# Nanobody edits against an ASCH domain-containing protein

The target is an ASCH domain-containing protein from Thermoplasmata.

Target sequence: MRERSVPVNFTVESLEKPLGERRVKATIRSRGYIRKHGLKPGEKIEVKYRRKRVGFAVIIKVRRMSYDDLYNPEVFQKAGFTSADELIKVVKGFFSWQWRRIKAGKQKMYFIEFRWI

Starting nanobody, numbered sequentially rather than by an antibody scheme: DVQLVESGGGSVQAGGSLRLSCAASGKTFSIEVMGWFRQAPGKEREGVAAGWTRDGDTYYADSVKGRFTVSLDNAENTVYLQMNSLKPEDTALYYCAAIDENRGPDNYGGQADYWGQGTQVTVSS

Modelled complex:
Amino acid sequence: MRERSVPVNFTVESLEKPLGERRVKATIRSRGYIRKHGLKPGEKIEVKYRRKRVGFAVIIKVRRMSYDDLYNPEVFQKAGFTSADELIKVVKGFFSWQWRRIKAGKQKMYFIEFRWI
Amino acid sequence: DVQLVESGGGSVQAGGSLRLSCAASGKTFSIEVMGWFRQAPGKEREGVAAGWTRDGDTYYADSVKGRFTVSLDNAENTVYLQMNSLKPEDTALYYCAAIDENRGPDNYGGQADYWGQGTQVTVSS
């Protein structure tokens, strides 16, 4: 039924409409987040916007990504943004201490792709 | 869980120095980064300085580089912020924060896993 779904919460205001329209197909998170929730392909997630349920999805891919991947249209569009600059502003805000390490390639981010169900 | 307790805030004249301390207690063995944020009235919270527990790397905001020094005592799970050459614009509520290698922020803001209650630093001209 609804057991064993991991809640995945989105807070960025510009994502409210894309989330409701099921246009968001990915999220960018830390390695710690992946480890905390044991996220892997096949896992069911409960997608939330500011702690309100939007729907459910299944993870289809989890991969490491670099700073340069933020400029890939496949990345920023699946994350729900219209440009790399929009995505970068959000990611920099989440990883403020780590940003220099991410730009230098010393620290990776993780791209979690999912399909709505 | 991890608790963070700050100390060392206070008032000082411009050009003065203060040292902030933050002790972590609880399940601290997987803390990856410890450091400091600050928030002045009417401004967004900003990252000030941080230290990585395993490789000794550090972060400093441009506005404090050369004046502030972050240091870690891994044996006591304590992070320090030595603040020298203080300016009135350094006046803010300073928060200790930490990132756990096996966790990750679930909510908006997403900058750190654990937060202290904050300690006030006031720099008068």

All structures and outcomes here are computed predictions, not measurements, and real binding may differ.

## 1. Trp52Tyr + Tyr108Gly

With Trp52Tyr + Tyr108Gly, predicted affinity decreases sharply from the starting nanobody, the initial reference. In CDR2, Trp52 rests against target Trp97, Gln98 and Arg101, while CDR3's Tyr108 only grazes target Asn9 and Thr11. The edited binder cannot be placed reliably; a smaller ring or a looser loop could be responsible.

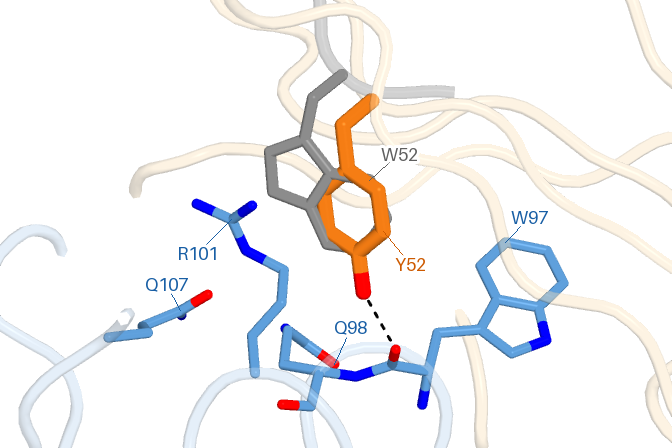
Trp52Tyr near target Trp97, Gln98 and Arg101, with the old side chain gray, the new one orange and target residues blue. The close-ups each come from a single predicted structure, whose polar contacts are dashed; the text counts only contacts that most of the models share.

## 2. Asp106Leu + Tyr108Phe

Asp106Leu + Tyr108Phe is predicted to destabilize the complex severely, leaving no dependable binding geometry. In CDR3, leucine cannot reproduce Asp106's salt bridge to target Lys36 or its hydrogen bond to target His37. That loss plausibly matters more than the Tyr108 hydroxyl, although this design does not separate them.

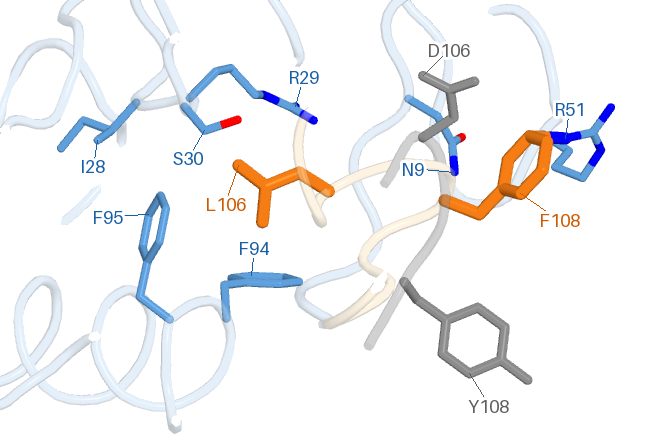
Asp106Leu + Tyr108Phe with target Asn9, Arg29, Arg51 and Phe94.

## 3. Arg103Gln

Arg103Gln increases predicted affinity and becomes the reference. Either residue at this CDR3 position forms a main-chain hydrogen bond with target Tyr33, and binder Asn107 now meets target Thr11. Removing a positive charge near target Lys36 may ease repulsion.

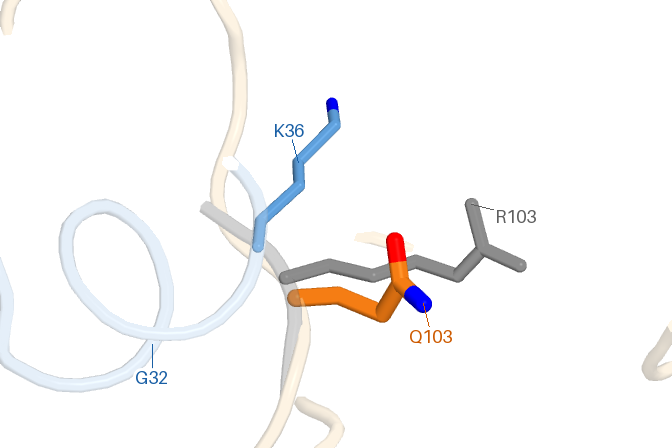
Arg103Gln beside target Gly32 and Lys36.

## 4. Asp57Val + Thr58Ser

Predicted affinity decreases greatly with Asp57Val + Thr58Ser. In the reference CDR2, Asp57 pairs with target Arg100, Arg101 and Lys106, and the Thr58 backbone bonds to that same Arg100. The new complex is too uncertain to interpret, but nonpolar valine is probably a poor partner for this basic cluster.

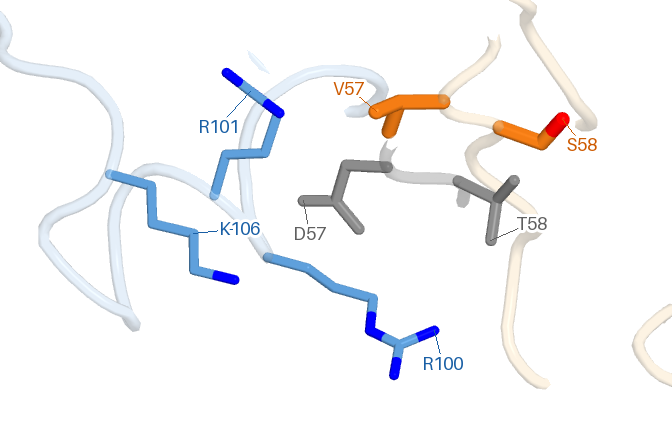
Asp57Val + Thr58Ser with target Arg100, Arg101 and Lys106.

## 5. Asn107Asp + Gly110Ala

Asn107Asp + Gly110Ala is predicted to stabilize the complex, and both CDR3 edits enter the reference. Asp107 keeps asparagine's hydrogen bond to target Asn9 and trades packing against target Thr11 for a salt bridge with target Arg51. Ala110 brushes target Phe94, where glycine has no consistent contact. The charge pair or a stiffer loop may contribute.

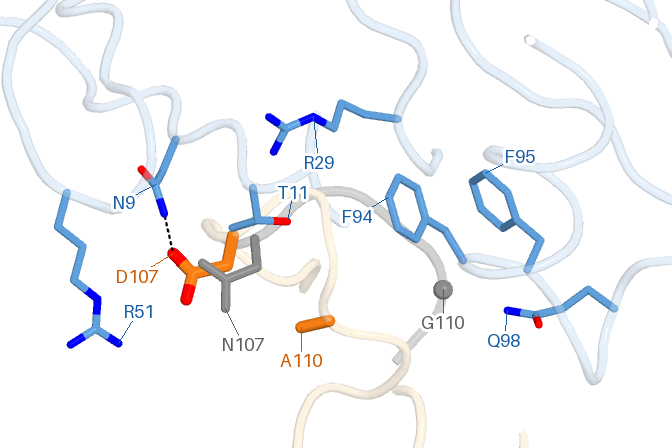
Asn107Asp + Gly110Ala with target Asn9, Thr11, Arg51 and Phe94.

## 6. Trp52Gln

Trp52Gln decreases predicted affinity. Glutamine retains contact with target Arg101 but loses target Trp97 and Gln98, suggesting that this helix needs the broad indole ring to cover it. Binder Glu101 also loses a backbone bond to target Arg35, and added CDR3 contacts with target Thr11 and Val90 do not compensate.

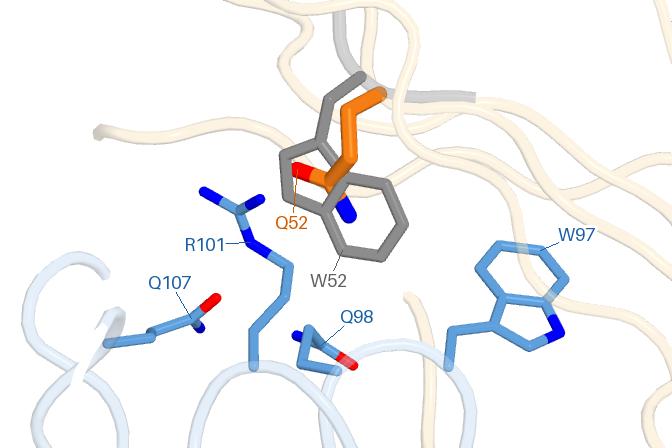
Trp52Gln beside target Trp97, Gln98 and Arg101.

## 7. Asn102Tyr + Tyr108Leu

Together, Asn102Tyr + Tyr108Leu are predicted to destabilize the complex. In CDR3, Tyr102 leans against target Arg35, which asparagine only skims. Leu108 preserves tyrosine's contacts with target Asn9, Arg29 and Phe94 but not Phe10 and Val12. The lost hydrophobic contact may outweigh new polar links from binder Glu101 and Pro105 to the target arginines.

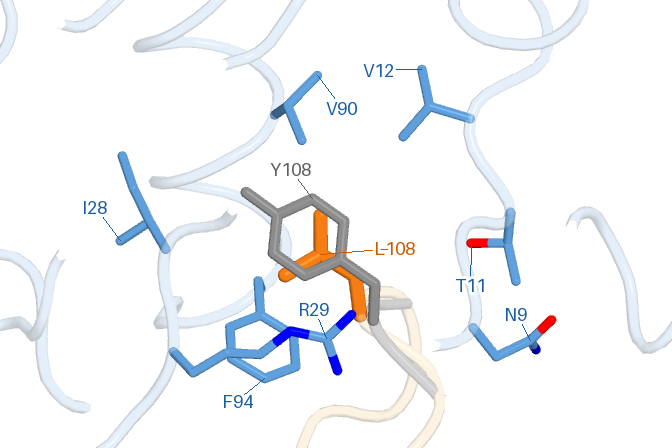
Tyr108Leu among target Asn9, Val12, Arg29 and Phe94.

## 8. Gly35Leu + Gly109Arg

A large decrease in predicted affinity follows Gly35Leu + Gly109Arg, and the binder's position becomes uncertain. Gly35 in CDR1 lies just within reach of target Trp97, so leucine may crowd that ring. In CDR3, arginine could also disturb the backbone bond from Gly109 to target Thr11.

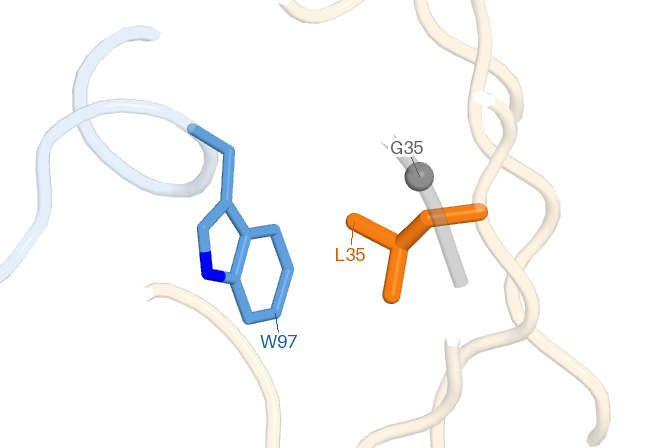
Gly35Leu next to target Trp97.

## 9. Ala98Ile + Asp106Glu

Predicted affinity decreases with Ala98Ile + Asp106Glu. In CDR3, Ile98 gives up alanine's marginal contact with target Trp97. Glu106 loses aspartate's bonds to target Arg29, Lys36 and His37, and merely grazes target Asn9 and Arg51. Since the charge is unchanged, side-chain length may matter here, though Ile98 could contribute.

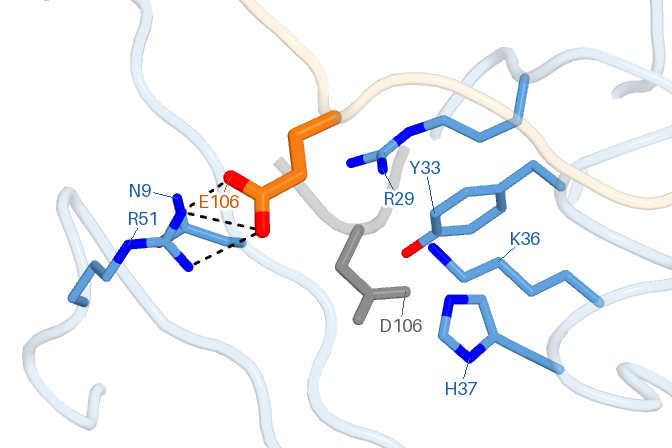
Asp106Glu with target Arg29, Lys36, His37 and Arg51.

## 10. Thr58Gln

Thr58Gln leaves predicted affinity essentially unchanged and is not carried forward. Its backbone bond to target Arg100 disappears, while binder Tyr108 gains contact with target Val90. This tolerance points toward Asp57Val as the likelier cause of the decrease in design 4.

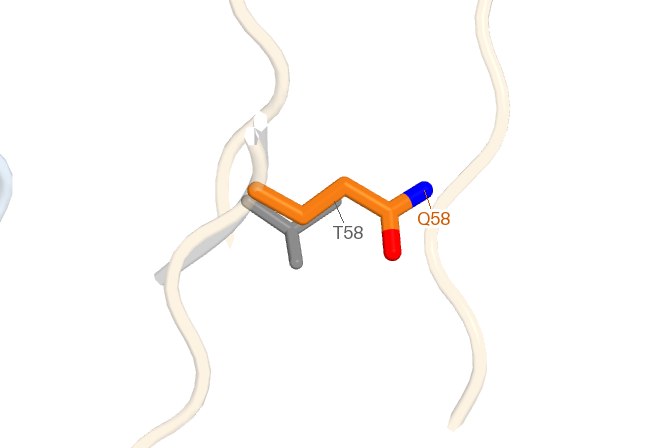
Thr58Gln, with no target residue near enough to show.

## 11. Tyr108Pro + Gly109Trp

Predicted affinity increases with Tyr108Pro + Gly109Trp, making this design the reference. Pro108 still meets target Arg29 and Phe94 but gives up target Asn9, Phe10 and Val12. Trp109, like glycine, hydrogen-bonds to target Thr11, and it also covers target Val12, Gly93 and Phe94.

Binder Gln111 gains bonds to target Ser96, whereas binder Asp107 loses target Asn9 and Arg51. The indole appears to take over the nonpolar patch, perhaps with proline steadying the loop, but neither edit is tested alone.

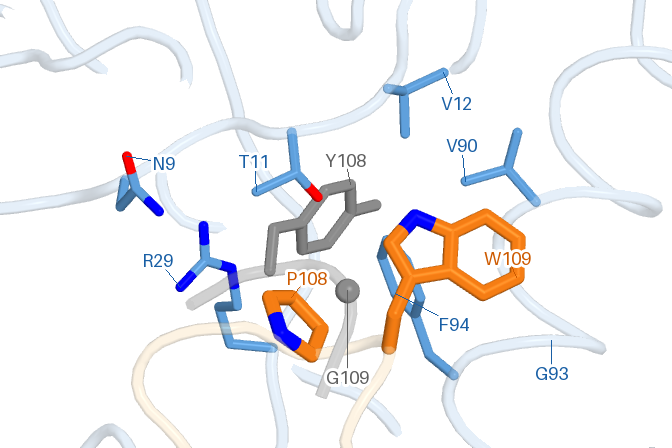
Tyr108Pro + Gly109Trp with target Thr11, Val12, Arg29, Gly93 and Phe94.

## 12. Glu101Asp + Gly104Ala

Glu101Asp + Gly104Ala is predicted to destabilize the complex strongly. In CDR3, Asp101 replaces glutamate's faint contacts with salt bridges to target Arg31 and Arg35. Ala104 keeps the backbone bond to target Lys36 and adds packing against target Tyr33.

However, binder Gln103 and Asp106 lose their respective bonds to target Tyr33 and His37, and binder Gln111 shifts from the backbone of target Ser96 to that of Gly93. The gains may come at the cost of a distorted loop.

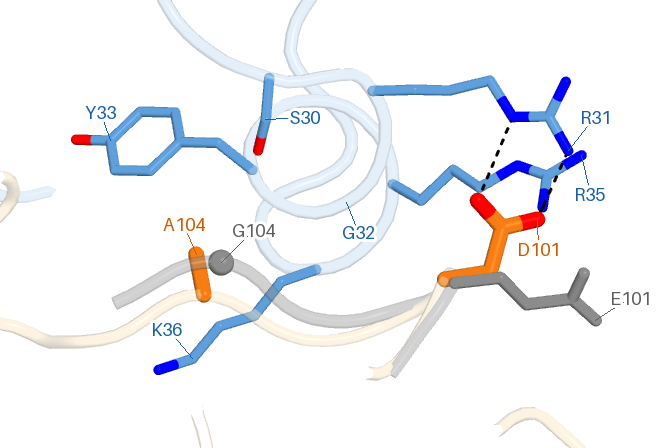
Glu101Asp + Gly104Ala near target Arg31, Tyr33, Arg35 and Lys36.

## 13. Asp107Ser + Trp109Phe

Asp107Ser + Trp109Phe greatly decreases predicted affinity. Ser107 turns a glancing contact with target Thr11 into a hydrogen bond, but Phe109 maintains none of tryptophan's contacts. Bonds from binder Asp57, Asn102 and Gly104 also vanish. Phenylalanine's smaller ring, lacking a hydrogen-bond donor, is a plausible cause, though it is not isolated.

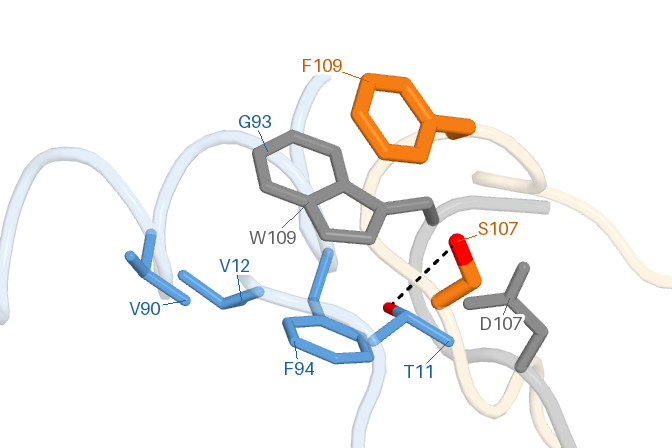
Asp107Ser + Trp109Phe with target Thr11, Val12, Gly93 and Phe94.

## 14. Asn102Asp

With Asn102Asp, predicted affinity decreases. The hydrogen bond to target Arg35 becomes a salt bridge, while binder Gln111 loses its bond to the backbone of target Ser96. The local contacts do not explain the decline.

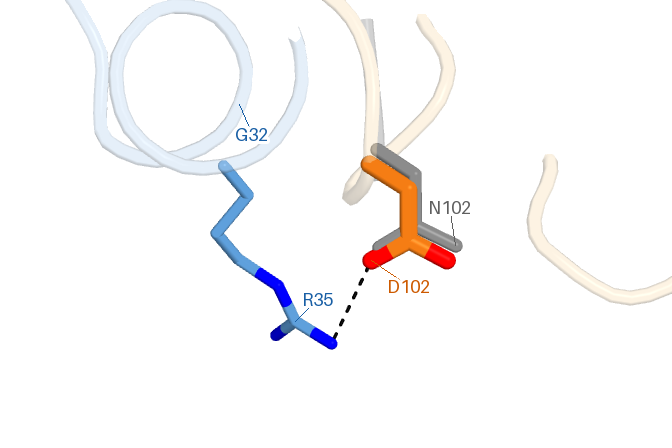
Asn102Asp beside target Gly32 and Arg35.

## 15. Val33Leu + Tyr59Glu

The pair Val33Leu + Tyr59Glu is predicted to destabilize the complex. Both positions, in CDR1 and CDR2 respectively, remain against target Trp97, and Glu59 adds a salt bridge with target Arg100. Binder Asp57 loses target Lys106, and binder Gln111 loses the target Ser96 backbone. Extra bulk or a charged wall may make the tryptophan pocket less suitable.

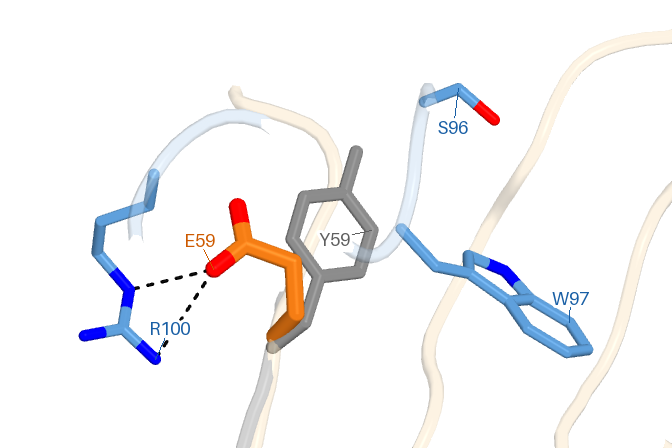
Tyr59Glu near target Ser96, Trp97 and Arg100.

## 16. Asp106Ser

Asp106Ser causes a steep decrease in predicted affinity. Serine makes neither the salt bridge to target Lys36 nor the bond to target His37. Binder Gln111 also loses contacts, and renewed bonds from binder Asp107 to target Asn9 and Arg51 do not compensate. With designs 2 and 9, this single edit suggests that the site needs a short, acidic side chain.

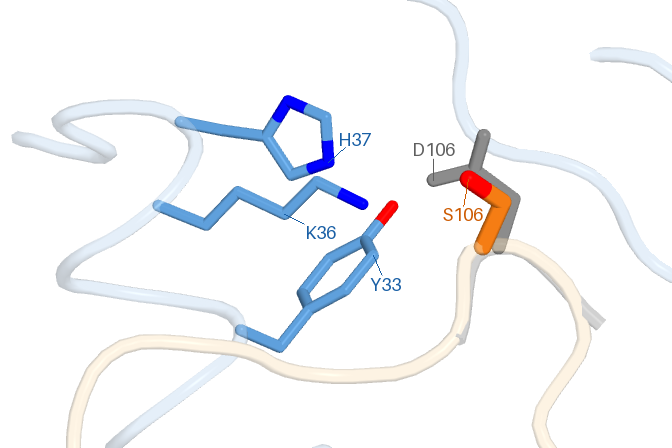
Asp106Ser with target Tyr33, Lys36 and His37.

## 17. Ala97Ser + Ile99Pro

Ala97Ser + Ile99Pro is predicted to destabilize the complex greatly, and no trustworthy arrangement emerges. Both original CDR3 residues lie against target Trp97. Serine adds polarity to this pocket and proline restricts the backbone, so either could disrupt it.

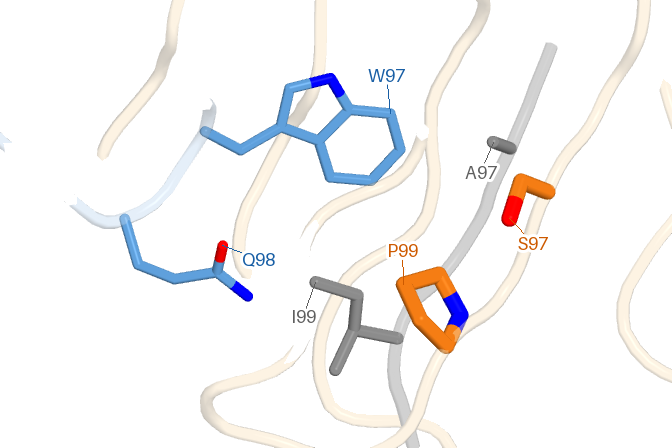
Ala97Ser + Ile99Pro near target Trp97 and Gln98.

## Final design and target preferences

Design 11 is the best overall, with predicted affinity far above the start. It carries Arg103Gln + Asn107Asp + Tyr108Pro + Gly109Trp + Gly110Ala.

Final sequence: DVQLVESGGGSVQAGGSLRLSCAASGKTFSIEVMGWFRQAPGKEREGVAAGWTRDGDTYYADSVKGRFTVSLDNAENTVYLQMNSLKPEDTALYYCAAIDENQGPDDPWAQADYWGQGTQVTVSS

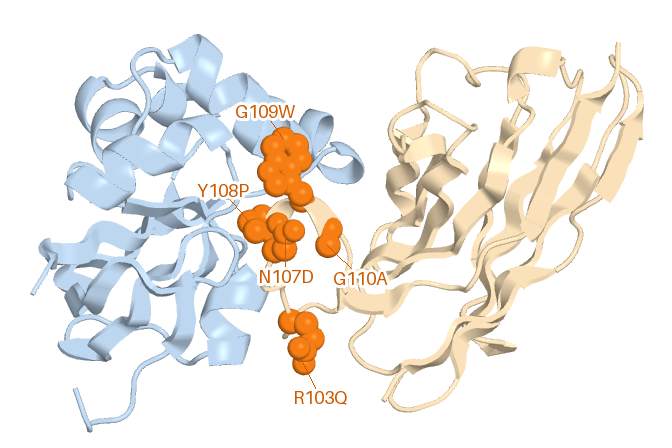
The final complex, with the target pale blue, the binder pale orange and side chains that differ from the start as orange spheres.

The predictions favor a hydrophobic pocket around target Trp97, formed by binder Val33, framework Phe37, Ala50, Trp52, Tyr59, Ala97 and Ile99, with Gly35 probably leaving room. Beside it, acidic binder Asp55 and Asp57 complement the cluster of target Arg100, Arg101 and Lys106.

In CDR3, they favor aspartate at 106 for target Lys36 and His37, neutral amides at 102 and 103, and probably glycine at 104. Binder Pro108 and Trp109 together cover the surface around target Phe94, while binder Gln111 bonds to target Ser96.

The predictions argue against shrinking the binder's interface tryptophans, replacing Asp57 or Asp106, and adding bulk or polarity to the pocket, though several of these lessons rest on paired edits. An extra salt bridge is not sufficient in itself: several designs gain one and still lose predicted affinity.